Side-chain substitutions in a minibinder against a Salmonella sugar kinase

The target is a sugar kinase from Salmonella enterica, possibly a single domain of the enzyme. Its site comprises an exposed β-strand and the helices and loops around it, against which a 69-residue minibinder is modelled. All structures and binding effects described here are computed, and none is measured.

Target sequence: MPYARRLAFVKENGGTISFDPNIRKEMLKIREMSQAFEYILDYTDFFLPSDGELDYFGLSKSRDEEKIVARLHKRGIAHVIIKRGARGASYYSKDEQHHVAGYPVKVVDPTGAGDCFGATFVSLFLAGYSVPDALAHANAAGSLAISARGPMEGTSTLAQIKELMRQQN

Starting binder sequence: MEFVPDPNAEGRAYFNFQLTSKNGTSYMTVVADPKEKKAKYFFPPDKVNDEENKKELEKLAEKIISLFE

Here is the predicted structure of the unmutated complex.
Amino acid sequence: MPYARRLAFVKENGGTISFDPNIRKEMLKIREMSQAFEYILDYTDFFLPSDGELDYFGLSKSRDEEKIVARLHKRGIAHVIIKRGARGASYYSKDEQHHVAGYPVKVVDPTGAGDCFGATFVSLFLAGYSVPDALAHANAAGSLAISARGPMEGTSTLAQIKELMRQQN
Amino acid sequence: MEFVPDPNAEGRAYFNFQLTSKNGTSYMTVVADPKEKKAKYFFPPDKVNDEENKKELEKLAEKIISLFE
Repeated sequence: MPYARRLAFVKENGGTISFDPNIRKEMLKIREMSQAFEYILDYTDFFLPSDGELDYFGLSKSRDEEKIVARLHKRGIAHVIIKRGARGASYYSKDEQHHVAGYPVKVVDPTGAGDCFGATFVSLFLAGYSVPDALAHANAAGSLAISARGPMEGTSTLAQIKELMRQQN
Repeated sequence: MEFVPDPNAEGRAYFNFQLTSKNGTSYMTVVADPKEKKAKYFFPPDKVNDEENKKELEKLAEKIISLFE
């Protein structure tokens, strides 16, 4: 009898893995790419795709987001956050769904937006913030990163994030 | 959109990872080239990473890269 790995997560230190893909649908037709993607999903706690990346599952002509998310939960991904750009973001878990509107900002360089969004959401969530609050803060952080120039540093301080939220609430 | 960067500007995929632990958040990126069928990884130079988190992220990166042969 094998010792079943007792966990869906192998991170003994209590760490979590967030995966933010940046891939085009046609690349997943390459065997090695799809194998890597499937492997990564098995270790992912927080999956943060962009809206357009959900088409990769292609199960429904209407691209039924809730069915795609349900399949991700079934394979052990507890937290799915869909980044929708100017239309905000959506969070899904087995127990909750939350949506926040986007901030109207001038897009300068979206390259760092995902890093800022993901780091902000996961950090606040693990610190005990409610999902709506963590999602709103992450959305503001991503918006600040999009407004920054070049391949810069999208790491916003909590103070900068709160100031954006105050100005636009 | 004048400065819309193509996230795959060089025809490569960028798998972005964050490991969040009590030591903070650390970052790693796997760059996969579907044409060459190769992958590599790096720690973004503008991010401060924890050494323990880096070791865990390297284990993940090495497993991913091994899928490309």

Initially, the binder's first strand pairs with the target backbone from Thr16 to Asn22, while the binder's helix lies against target Glu32, Met33, Ala36, Tyr39 and Ile40. Each step makes substitutions in the current lead, the best binder so far, and is judged against it.

Step 1. The p.Leu57Met/p.Ile64Gln pair is predicted to impair binding severely. Both positions lie in the binder's helix, where Leu57 has no lasting target contact and Ile64 rests against target Tyr39 and Ile40. The variant cannot be placed reliably. A polar amide on this hydrophobic patch is the likelier cause, although Met57 could contribute.

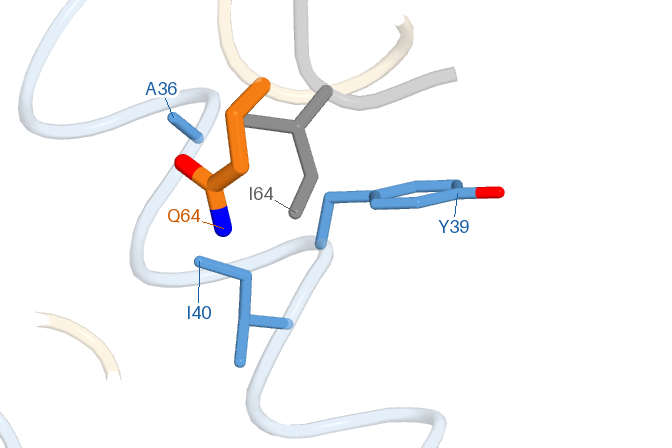
The p.Ile64Gln variant overlaid on the earlier pose near target Ala36, Tyr39 and Ile40, with the old side chain gray, the new one orange and target residues blue. Only one of the repeated predictions is pictured each time, with dashes for its possible hydrogen bonds; the text goes by what most predictions agree on, which may be fewer bonds.

Step 2. For p.Pro7Lys/p.Asn16Lys, predicted binding moves in neither direction. Binder loop position 7 gives up a marginal contact with target Asn22. On the first strand, Lys16 keeps the backbone pairing with target Asp20 but trades packing there for a salt bridge to target Asp115. Lysine suits these acidic surroundings, yet the pair brings no net gain.

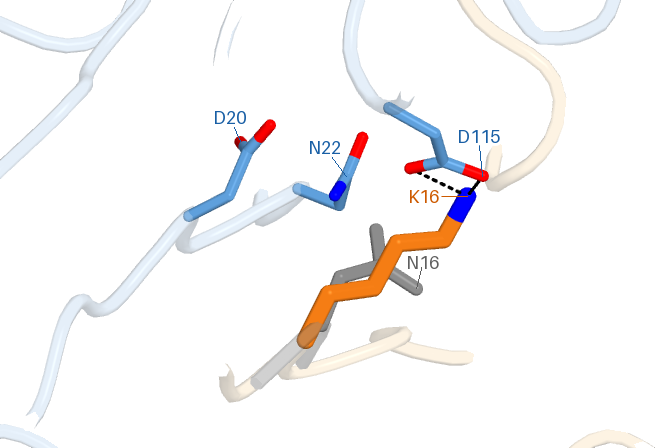
Substitution p.Asn16Lys with target Asp20, Asn22 and Asp115.

Step 3. Between the current lead and p.Ala13Ile/p.Gln18Ile, the lead is by far the better predicted binder. Strand position 13 shifts from target Ile23 to Met27 and Met33, and binder Tyr14 loses its backbone bond to target Asn22. Ile18 still pairs with target Ser18 but lacks glutamine's hydrogen bond to the Ala119 backbone. Added bulk may pry up the strand's end, though neither substitution is tested alone.

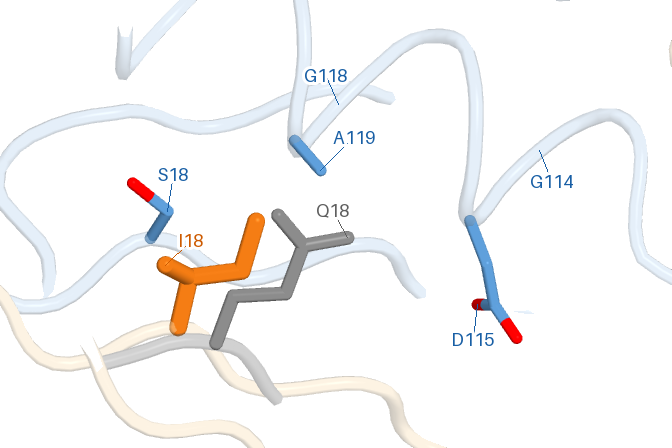
Substitution p.Gln18Ile with target Ser18, Gly118 and Ala119.

Step 4. Introduced into the current lead, p.Pro5Gln/p.Leu19Met preserves predicted binding. Binder loop position 5 has no persistent contact in either form. On the strand, Met19 retains leucine's contact with target Ile17 while dropping that with Gly15, so another flexible hydrophobic residue appears adequate.

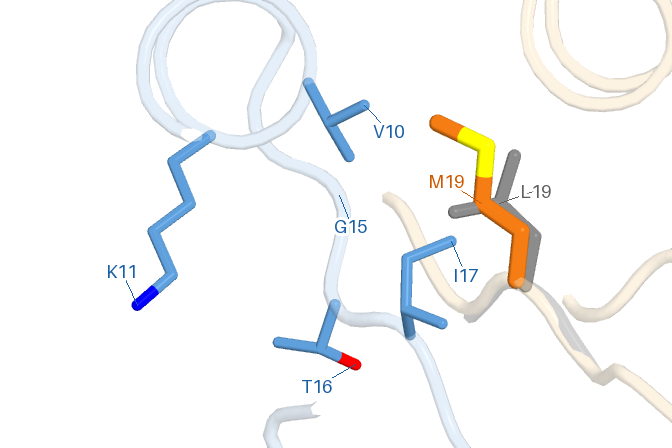
Substitution p.Leu19Met with target Gly15, Thr16 and Ile17.

Step 5. Modelling p.Phe3Val/p.Phe17Ser suggests much poorer binding. Binder loop position 3 stays clear of the target, whereas strand residue Phe17 sits against target Phe19 and Ile40, which serine only grazes. Replacing a large ring with a small polar group plausibly leaves this patch unfilled, making Ser17 the main suspect.

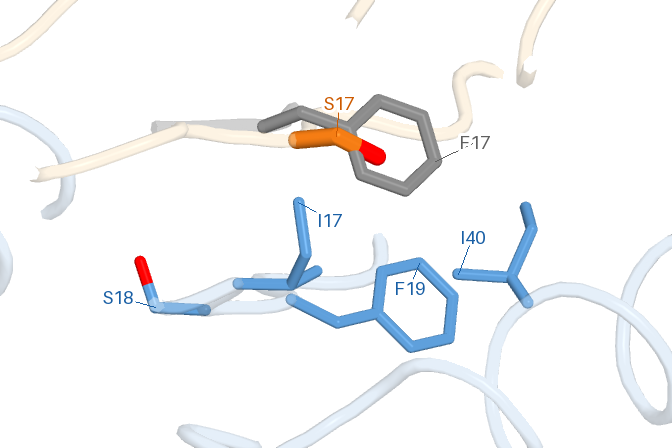
Substitution p.Phe17Ser with target Ser18, Phe19 and Ile40.

Step 6. The p.Met1Ile/p.Phe15Leu change seems to do little to predicted binding. The binder's first residue makes no regular contact either way. On the strand, Phe15 reaches target Phe19, Ile23 and Ile40, while Leu15 keeps only Phe19. Evidently the ring is dispensable in this model, perhaps because leucine still supplies hydrophobic bulk.

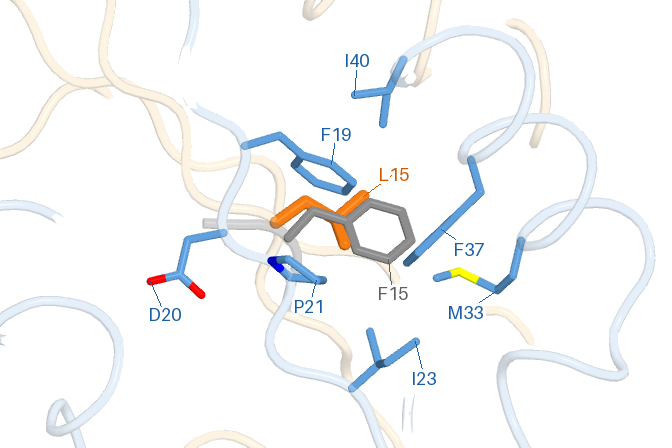
Substitution p.Phe15Leu with target Phe19, Ile23 and Ile40.

Step 7. Together, p.Leu19Lys/p.Ile64Thr probably impair binding greatly, according to the model. No dependable pose emerges. Lysine puts a charge on the strand where leucine meets target Gly15 and Ile17, and threonine offers less hydrophobic surface to target Tyr39 and Ile40. Either could be responsible, though a polar residue at 64 recalls step 1.

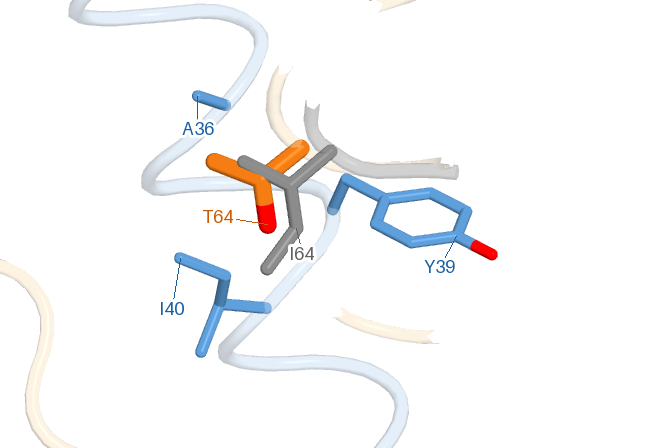
The p.Ile64Thr variant overlaid on the earlier pose near target Ala36, Tyr39 and Ile40.

Step 8. With p.Phe15Ile alone, predicted binding turns sharply downward. No reliable arrangement replaces phenylalanine's packing against target Phe19, Ile23 and Ile40. Since leucine is tolerated, hydrophobicity alone cannot be enough. Isoleucine branches at the β-carbon, close to the backbone, and that shape may fit this recess poorly.

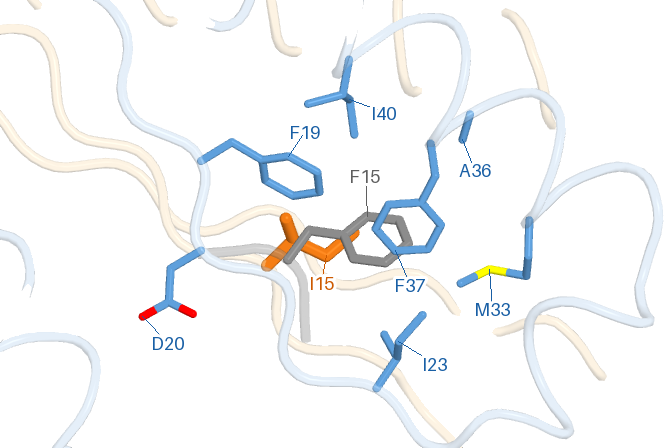
Substitution p.Phe15Ile with target Phe19, Ile23 and Ile40.

Step 9. Of the current lead and p.Phe17Glu, the lead is expected to bind far better. The variant has no well-defined pose. Burying a carboxylate against target Phe19 and Ile40 would cost hydration without supplying an opposite charge. This single substitution supports the inference from step 5 that position 17 needs nonpolar bulk.

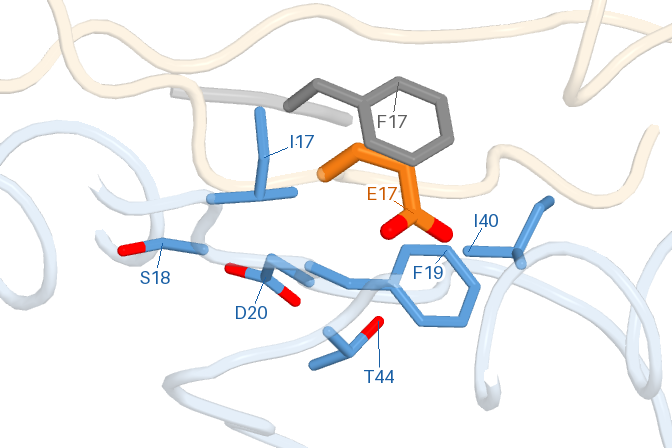
The p.Phe17Glu variant overlaid on the earlier pose near target Ile17, Phe19 and Ile40.

Step 10. Built into the current lead, p.Asn8Asp/p.Ala13Tyr greatly loosens predicted binding. Binder loop position 8 loses a faint contact with target Arg24. Like Ile13 before it, Tyr13 leaves target Ile23 for Met27 and Met33, and backbone bonds to target Asn22 and now also Asp20 disappear. The recurrence suggests that bulk at 13 disrupts strand pairing, although Asp8 is not excluded.

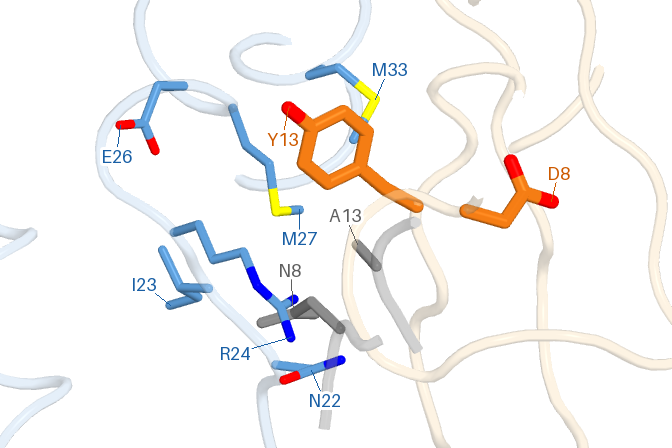
Substitutions p.Asn8Asp/p.Ala13Tyr with target Ile23, Arg24, Met27 and Met33.

Step 11. Computation on p.Leu67Ile suggests better binding. Near the end of the binder's helix, isoleucine keeps leucine's contacts with target Ala36 and Tyr39 and adds Glu32 and Gln35. Binder Phe15 gains target Met33 and Ala36, and binder Lys37 forms a salt bridge with target Glu32, while Gln18 and Leu19 each lose a contact. The altered branching may seat the helices together more closely. This variant becomes the current lead.

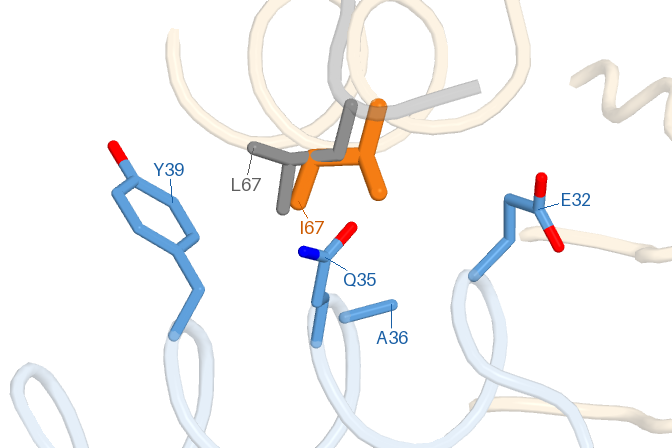
Substitution p.Leu67Ile with target Glu32, Gln35, Ala36 and Tyr39.

Step 12. The p.Glu56Ala/p.Lys59Glu change seems to help predicted binding. In the binder's helix, position 56 moves from target Phe9 to Arg6 and Leu7. Lys59 has no lasting partner, but Glu59 lies against target Ala4, Arg5 and Arg6 and hydrogen-bonds to the backbone of Arg5, Arg6 and Leu7. A carboxylate suits the free amide groups at the start of this target helix, and the smaller alanine may allow a closer approach. Their contributions cannot be separated, and both enter the current lead.

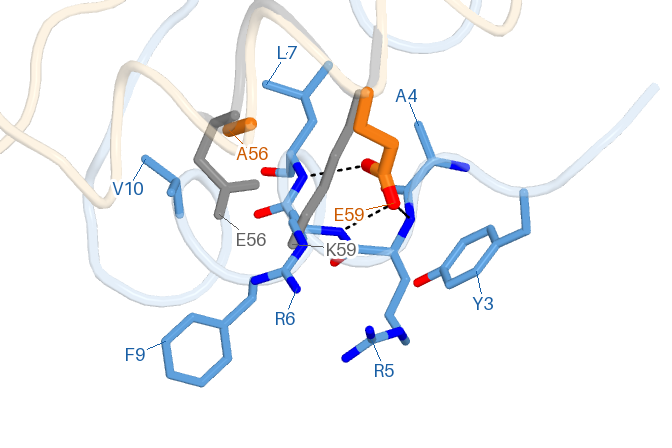
Substitutions p.Glu56Ala/p.Lys59Glu with target Ala4, Arg5, Arg6, Leu7 and Phe9.

Step 13. The p.Arg12Leu substitution probably makes no difference to modelled binding. Arginine and leucine alike merely brush target Met27 from a binder loop, so exchanging charge for hydrophobicity has little to act on.

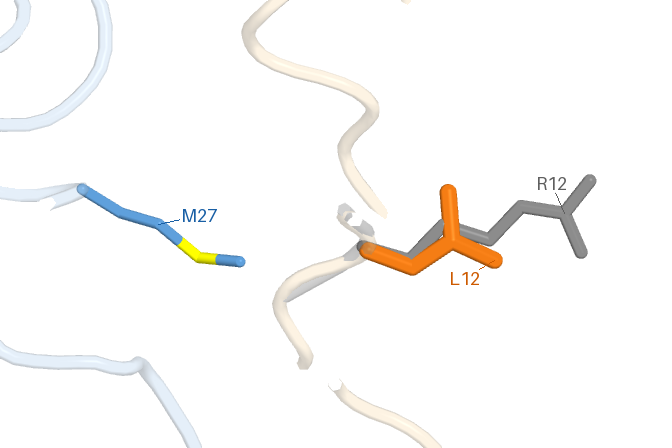
Substitution p.Arg12Leu with target Met27.

Step 14. Under p.Gln18Met, predicted binding stays level. In the current lead, this strand residue pairs with target Ser18, touches Val122 and hydrogen-bonds to Ser123. Methionine keeps the pairing and Val122, loses the Ser123 bond and adds Ala119. A similarly long, flexible side chain apparently suffices, so the missing amide alone is unlikely to explain step 3.

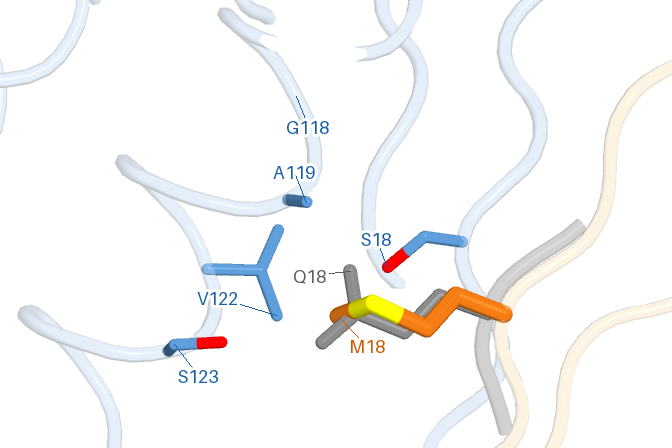
Substitution p.Gln18Met with target Ser18, Ala119, Val122 and Ser123.

Step 15. Comparing p.Phe15Glu/p.Glu59Leu with the current lead, the lead is much the stronger predicted binder. The variant finds no trustworthy pose. Glu15 brings charge into the pocket of target Phe19, Ile23, Met33, Ala36 and Ile40, while the side chain of Leu59 cannot hydrogen-bond to the backbone of target Arg5 to Leu7. Either mismatch might account for the decline.

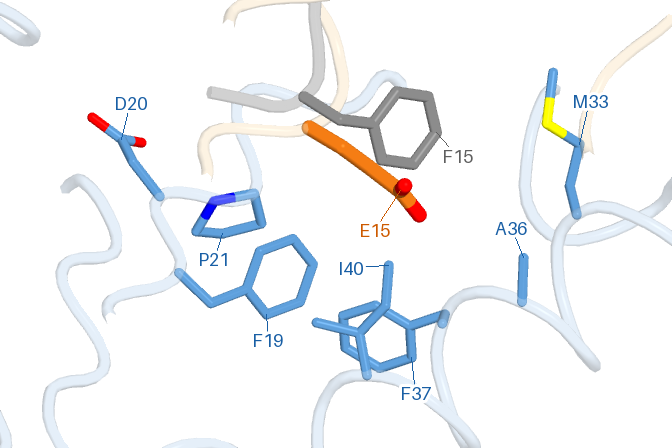
Substitution p.Phe15Glu with target Phe19, Met33, Ala36 and Ile40.

Step 16. Placed in the current lead, p.Val4Pro leaves expected binding about the same. Valine in the binder's opening loop lies along target Val107, Val108, Asp109 and Pro110, whereas proline holds none of these contacts. This peripheral packing therefore seems to contribute little.

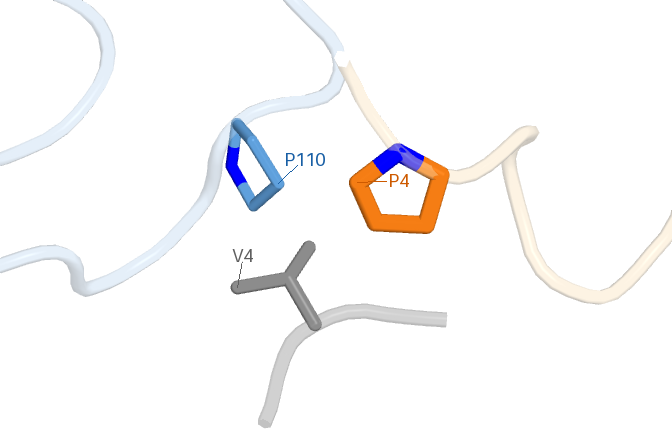
Substitution p.Val4Pro near target Pro110, with the old binder overlaid on the new pose.

Step 17. Modelling p.Asn8Tyr/p.Tyr14Asp suggests essentially unchanged binding. Binder loop position 8 gives up hydrogen bonds to target Asn22 and packing against Arg24, apparently at little cost. Strand position 14 keeps its bond to target Asn22, which runs between backbones and so can survive a very different side chain.

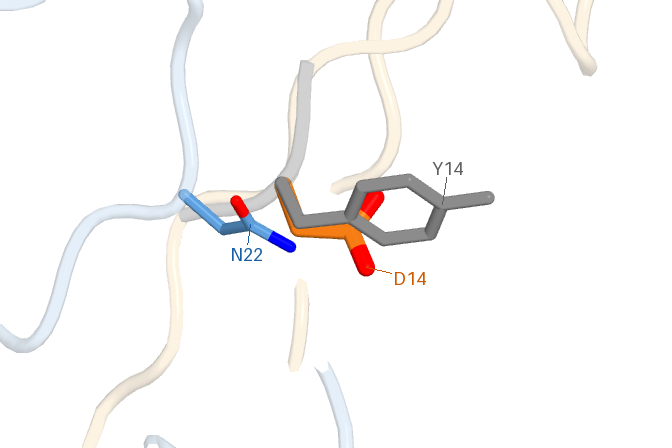
Substitution p.Tyr14Asp with target Asn22.

Step 18. The p.Glu2Asp/p.Ala32Val change seems to leave predicted binding where it is. Binder position 2 loses glancing contacts with target Lys106 and Val107. On the binder's second strand, Val32 meets target Met33 more fully than alanine does, but binder Ala13 loses that same partner, so the effects may cancel.

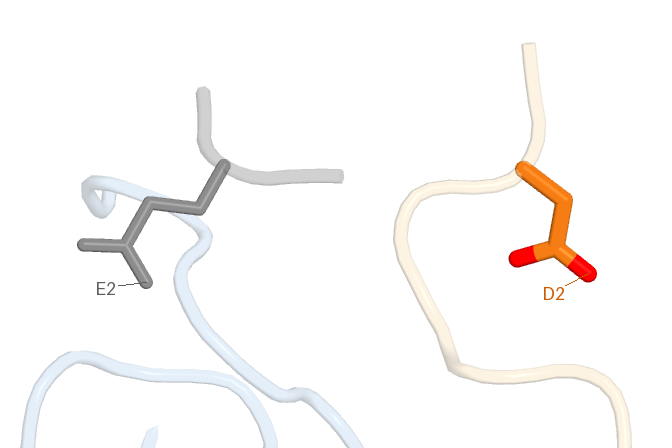
Substitution p.Glu2Asp, with the old binder overlaid on the new pose and no target residue near enough to draw.

The best design overall is that of step 12, carrying p.Glu56Ala/p.Lys59Glu/p.Leu67Ile. It is predicted to bind far better than the starting design, through a confidently modelled interface.

Final binder sequence: MEFVPDPNAEGRAYFNFQLTSKNGTSYMTVVADPKEKKAKYFFPPDKVNDEENKKALEELAEKIISIFE

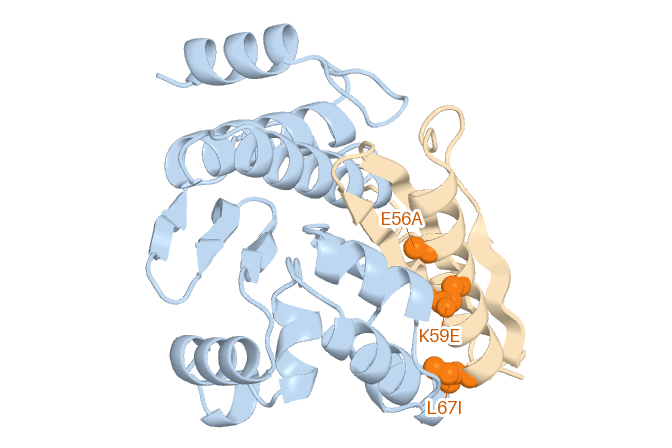
The final complex, with the target pale blue, the binder pale orange and side chains that differ from the start as orange spheres.

The predictions favor a binder whose first strand pairs with target Thr16, Ser18, Asp20 and Asn22 and covers the hydrophobic surface around target Phe19 and Ile40. That calls for phenylalanine or leucine at binder position 15, phenylalanine at 17, leucine or methionine at 19, glutamine or methionine at 18 and, probably, a small residue at 13. In the binder's helix, they favor keeping Ile64 against target Tyr39 and Ile40, using isoleucine at 67 beside target Ala36, and combining Ala56 with Glu59 at the start of the target's first helix.

The clearest substitutions to avoid are isoleucine at 15 and glutamate at 17. Bulk at 13, serine at 17, polar residues at 64, charge at 15 or 19, isoleucine at 18 and leucine at 59 are also suspect, though seen only in combinations. The changes tried at positions 12, 14 and 16, and most of those in the opening loop, are tolerated without predicted benefit.